The target is an acyl carrier protein from Cohaesibacter.

Target sequence: MTELNDISLEALIRWMKLHLATVLGEPVEQIATDACLSDFDLDSIDAVTMAFEMEERFGIPVNPETFMEGDLQIGQIAATISQG

Starting binder: SNADEDEFEETLEELYEEHAEQAEEIIDEAKSPRTKRRAEFYFELMYRFYERVKERPEYRELFDDEDDFLEYAERIFRKFIKYNRRLVAEEESQ

None of these binders has been made or tested, so every structure and binding effect here is a prediction.

## Mutant 1: F49A

Q: Does F49A damage the interface?

A: Yes, binding likely suffers. The binder's F49, on helix 2, rests against target I45 and T49. With alanine, the complex cannot be placed reliably, probably because a methyl group cannot cover that patch.

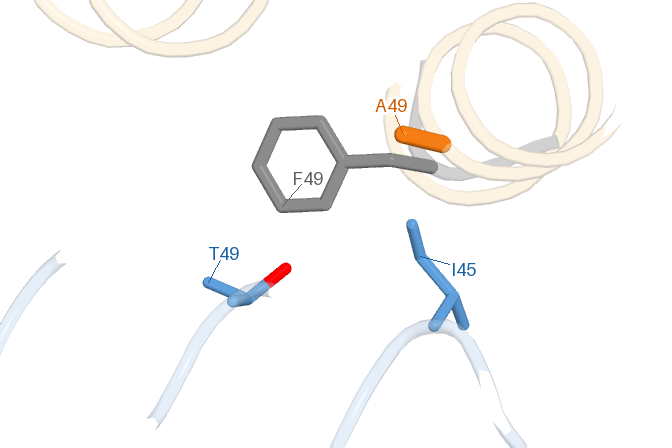
F49A beside target I45 and T49, with the old side chain gray, the new one orange and target residues blue. Only one of the repeated predictions is pictured each time, with dashes for its possible hydrogen bonds; the text goes by what most predictions agree on, which may be fewer bonds.

## Mutant 2: Y42F

Q: Is the Y42F mutant a poorer binder than the starting design?

A: No, it is predicted to be better. On helix 2, Y42 touches target V48 and P64 and hydrogen-bonds to E65. Phenylalanine gives up that bond and lies against target P64, E65 and M68, suggesting the ring matters more than the hydroxyl. This becomes the working design.

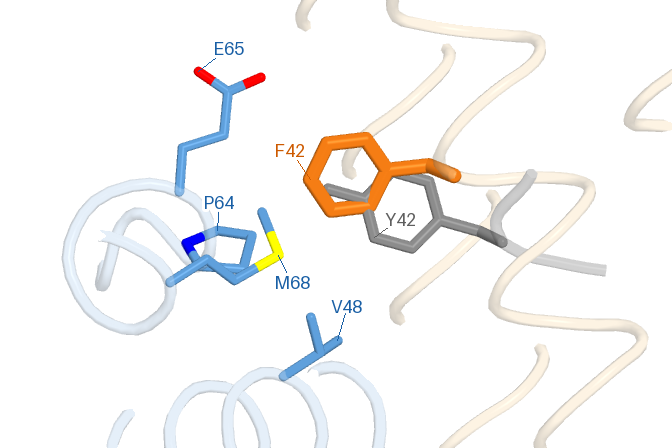
Y42F with target V48, P64, E65 and M68.

## Mutant 3: F42L, F49D, I76L

Q: Does this triple mutant bind less well than the working design?

A: Yes, far less well in the prediction. No trustworthy complex emerges. Two helix 2 rings disappear, and helix 3's I76, which meets target T49 and F52, changes shape. A charge beside greasy target I45 looks costly, but the substitutions cannot be judged separately.

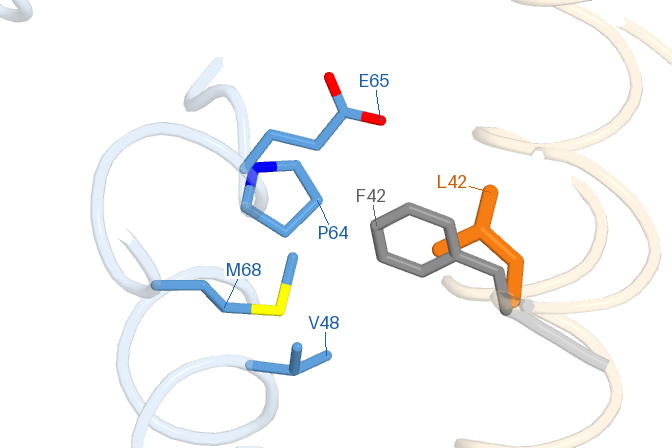
F42L, laid onto the earlier design's pose, with target V48, P64, E65 and M68.

## Mutant 4: Y59F, Y83L

Q: Would Y59F with Y83L tighten or loosen the grip?

A: Loosen it greatly, by prediction. The binder's loop residue Y59 only grazes target D46, whereas Y83 on helix 3 touches target P64 and hydrogen-bonds to N63 and E65. The mutant's placement is uncertain, and losing the ring at 83 is the likelier cause.

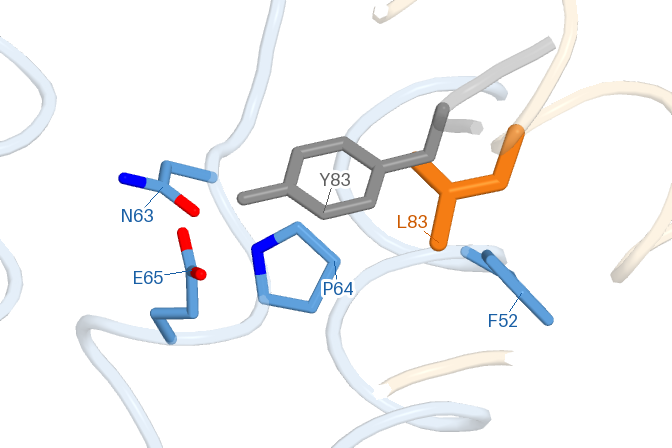
Y83L with target F52, N63, P64 and E65.

## Mutant 5: R52F, R86E

Q: Do R52F and R86E strengthen binding?

A: No, predicted binding gets much weaker, with no dependable pose. The binder's R52, on helix 2, forms salt bridges with target D43 and D46, which phenylalanine cannot do. Binder R86 has no steady contact here, though making it negative may also hurt against an acidic target.

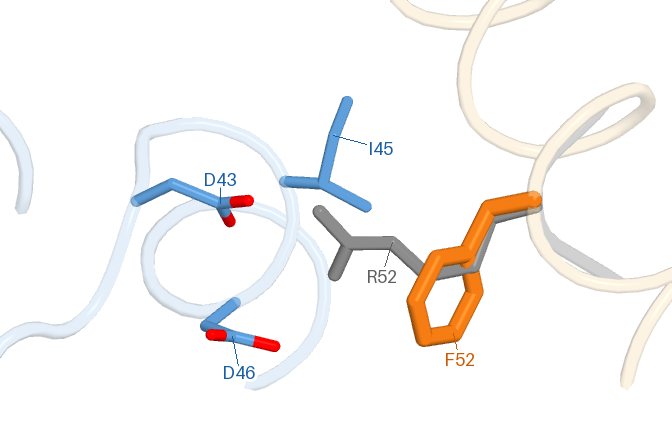
R52F, laid onto the earlier design's pose, with target D43, I45 and D46.

## Mutant 6: I76V, F80Y

Q: Do I76V and F80Y harm the interface?

A: Yes, binding likely suffers badly. Both helix 3 residues press against target F52, with I76 also reaching T49 and F80 reaching V48. The mutant has no clear docking position. A shorter side chain may leave a gap, or the added hydroxyl may dislike its oily surroundings.

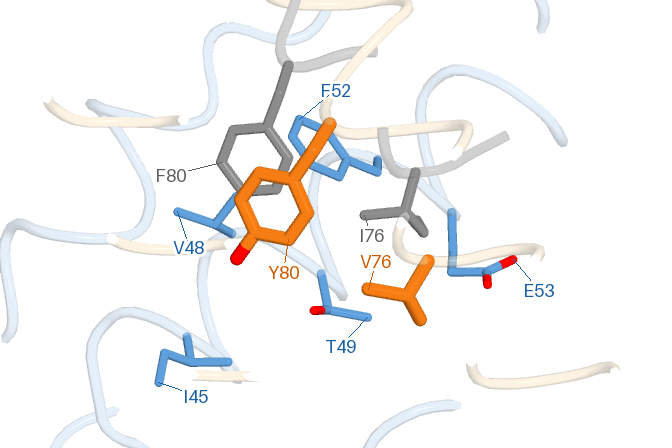
F80Y and I76V with target I45, V48, T49, F52 and E53.

## Mutant 7: F42I, Y72G

Q: Is the mutant with F42I and Y72G a poorer binder?

A: Yes, it is predicted to be far poorer, and its pose is unresolved. Isoleucine replaces the flat ring against target P64 and M68. Glycine removes the side chain touching target E53 and may destabilize binder helix 3. Either could be responsible.

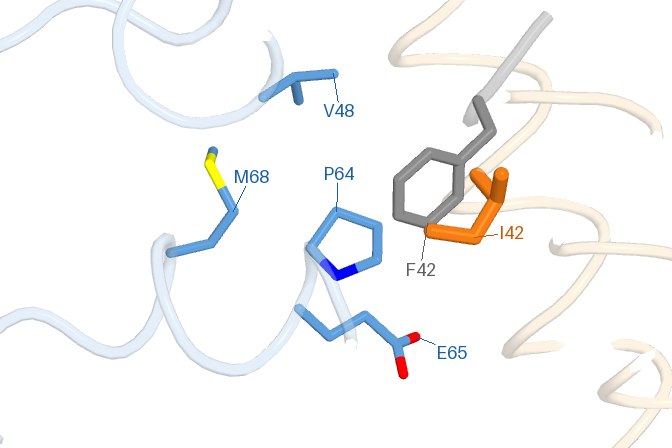
F42I with target V48, P64, E65 and M68.

## Mutant 8: R48F, Y72M

Q: Does the binder hold on less well with R48F and Y72M?

A: Yes, much less well, as modelled. The binder's R48, on helix 2, leans on target I45, and its Y72 on target E53. Both replacements could make nonpolar contacts, yet no reliable complex forms. The old contacts do not explain why.

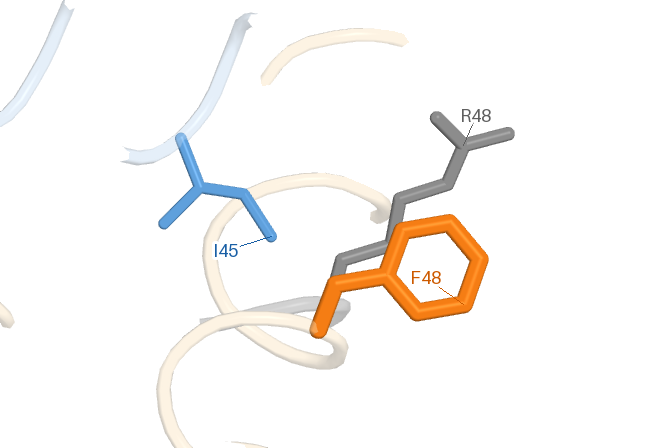
R48F beside target I45.

## Mutant 9: R38Y, L45Y, Y83T

Q: Would these three substitutions tighten or loosen the grip?

A: They are expected to loosen it sharply. On helix 2, R38 pairs with target E65, while L45 sits against target S44 and I45. The mutant loses that charge pair, adds bulk at 45 and drops the ring at 83. Any of these could explain its uncertain placement.

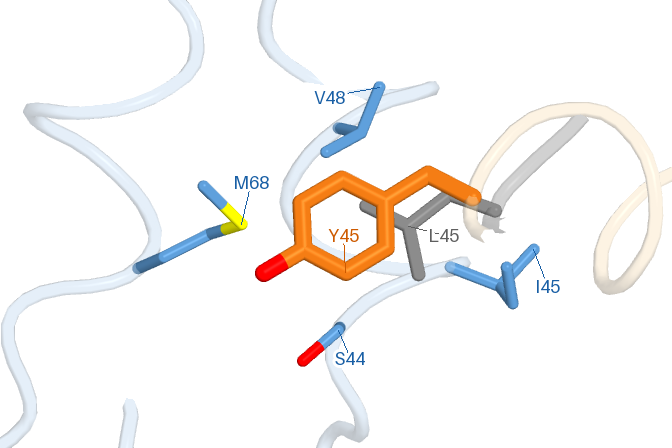
L45Y, laid onto the earlier design's pose, with target S44, I45, V48 and M68.

## Mutant 10: R52L, R75N, Y83W

Q: Does this combination strengthen binding?

A: No, computed binding gets far weaker, leaving no credible pose. The binder loses the arginines that pair with target D43 and D46 (R52) and E53 (R75, on helix 3). Tryptophan may also be too large beside target P64, though nothing isolates it.

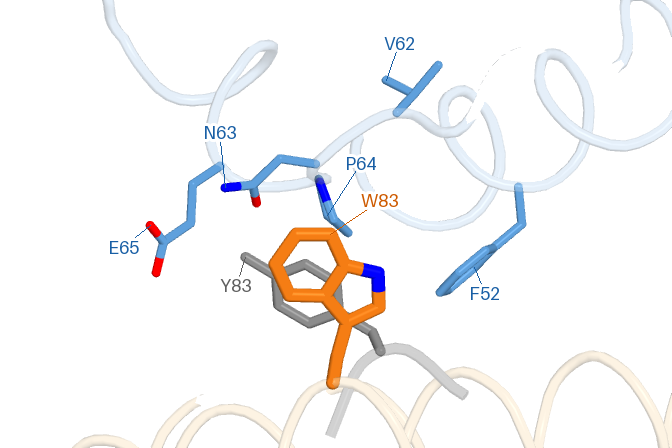
Y83W with target F52, V62, N63, P64 and E65.

## Mutant 11: T11K, Y59A, Y83F

Q: Do T11K, Y59A and Y83F damage the interface?

A: No, they likely benefit binding. At binder position 83, phenylalanine gives up the hydrogen bonds to target N63 and E65, keeps touching P64 and E65, and gains F52. That nonpolar fit may outweigh the losses, which include binder Y72 and R75 letting go of the target. Neither K11 on helix 1 nor A59 makes steady contact, but they may contribute. All three join the working design.

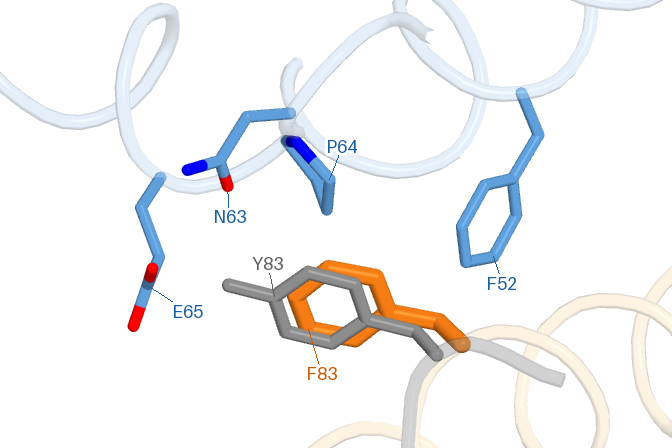
Y83F with target F52, N63, P64 and E65.

## Mutant 12: R38M

Q: Is the R38M mutant a poorer binder?

A: Yes, far poorer by prediction. Methionine is long and flexible like arginine, but cannot form the salt bridge to target E65. This substitution alone leaves the pose in doubt, suggesting that the charge is an anchor.

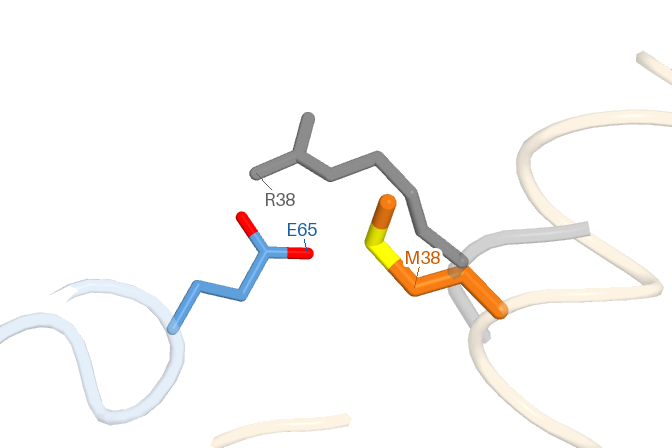
R38M beside target E65.

## Mutant 13: R48G, K79S

Q: Does the mutant with R48G and K79S bind less well?

A: No, it is predicted to bind better. Binder G48 only brushes target I45. On helix 3, S79 keeps the lysine's contact with target F52 but loses its salt bridge to E56. Binder F42 also slips off target M68, and L45 off target I45. These losses do not explain the gain. Both substitutions are carried forward.

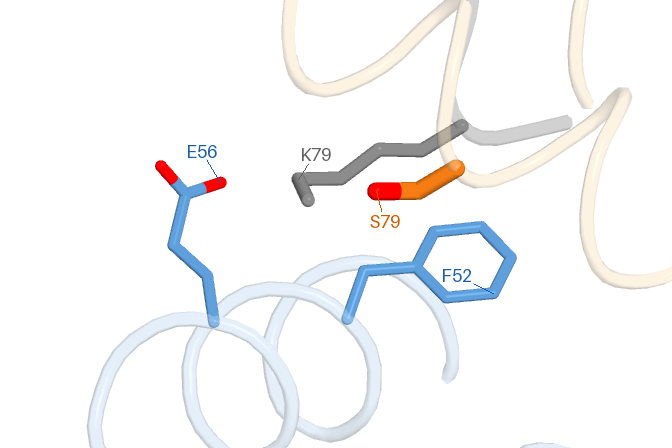
K79S with target F52 and E56.

## Mutant 14: E10R, L45I

Q: Would E10R with L45I tighten or loosen the grip?

A: Neither, likely. The binder's L45 touches only target S44, and isoleucine adds target I45 and V48. Position 10, on helix 1, makes no steady contact either way. More contacts bring no evident advantage, and the working design stands.

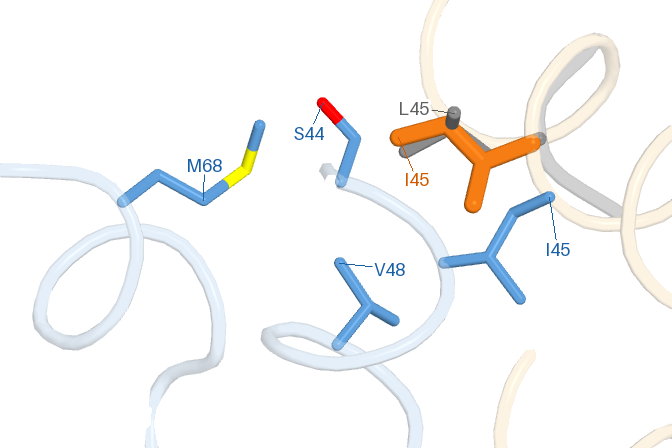
L45I with target S44, I45, V48 and M68.

## Mutant 15: E5S, E58R

Q: Do E5S and E58R strengthen binding?

A: No, predicted binding stays about the same. Neither binder position, in helix 1 and a loop respectively, holds the target before or after. Binder F42 regains target M68, but the pair is not kept.

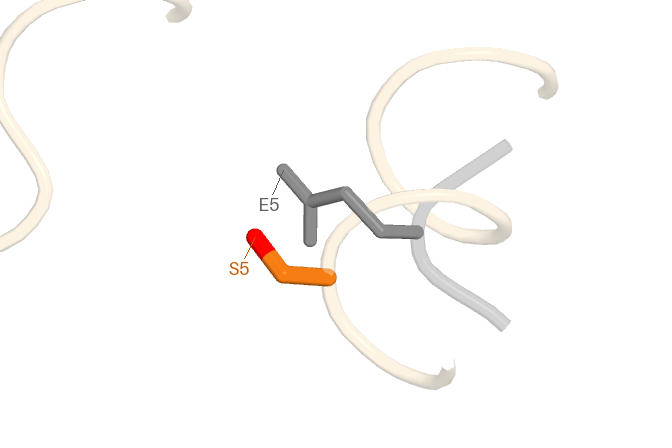
E5S, with no target residue close enough to draw.

## Mutant 16: E9V, F69Q

Q: Do E9V and F69Q hurt the interface?

A: No, binding likely improves. Neither position, on binder helices 1 and 3, has a steady target contact before or after. Binder F42 recovers target M68, but it also does so in mutant 15 without benefit, so the effect may be indirect. Both substitutions enter the working design.

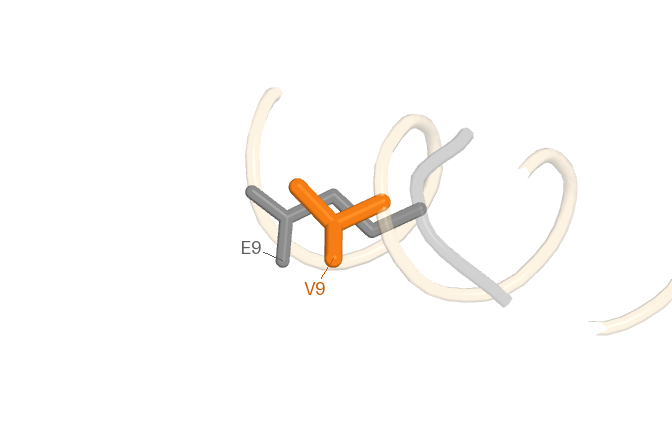
E9V, with no target residue near enough to show.

## Mutant 17: F49Y, K82M

Q: Is the mutant with F49Y and K82M a poorer binder?

A: Yes, it is expected to be much poorer. Binder Y49 keeps target I45 but loses T49, perhaps displaced by its hydroxyl. On helix 3, K82M removes a salt bridge to target E55. Binder F42 and I76 also lose target M68 and F52, respectively. Either substitution could be at fault.

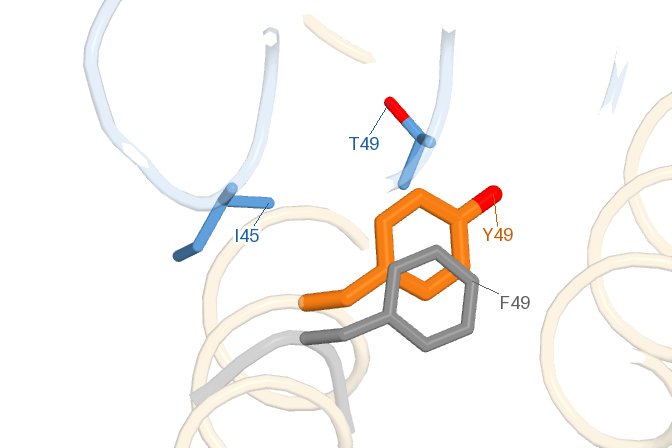
F49Y with target I45 and T49.

## What this target wants

The best design is mutant 16, carrying E9V, T11K, Y42F, R48G, Y59A, F69Q, K79S and Y83F. It has a confidently modelled interface and is predicted to bind far better than the start.

Final binder: SNADEDEFVEKLEELYEEHAEQAEEIIDEAKSPRTKRRAEFFFELMYGFYERVKERPEARELFDDEDDQLEYAERIFRSFIKFNRRLVAEEESQ

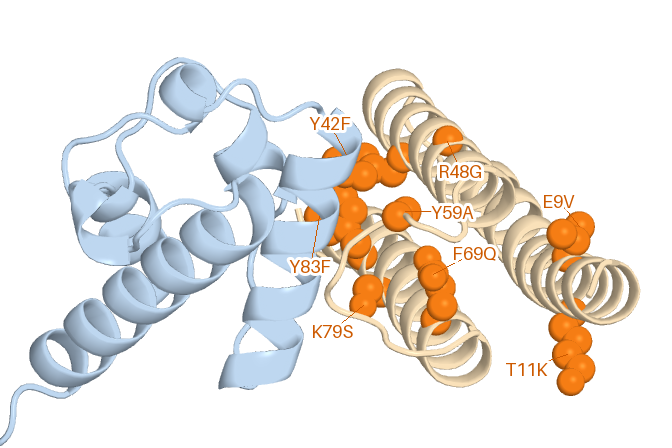
The final complex, with the target pale blue, the binder pale orange and side chains that differ from the start as orange spheres.

The predictions favor a nonpolar center on binder helices 2 and 3. Phenylalanines at 42, 49, 80 and 83, together with I76, cover target I45, V48, T49, F52, P64 and M68. Binder position 45 appears to accept leucine or isoleucine.

Around that center, they favor positive side chains facing the target's acids: binder R38 with E65, R52 with D43 and D46, R75 with E56, and K82 and R86 with E55. Long, charged side chains appear dispensable at binder positions 48 and 79.

The clearest things to avoid, each tried alone, are shrinking binder F49 to alanine and replacing R38 with uncharged methionine. The predictions also lean against swapping the central phenylalanines for aliphatic or hydroxyl-bearing residues, or replacing binder R52 or Y72, though most of that evidence comes from combined substitutions.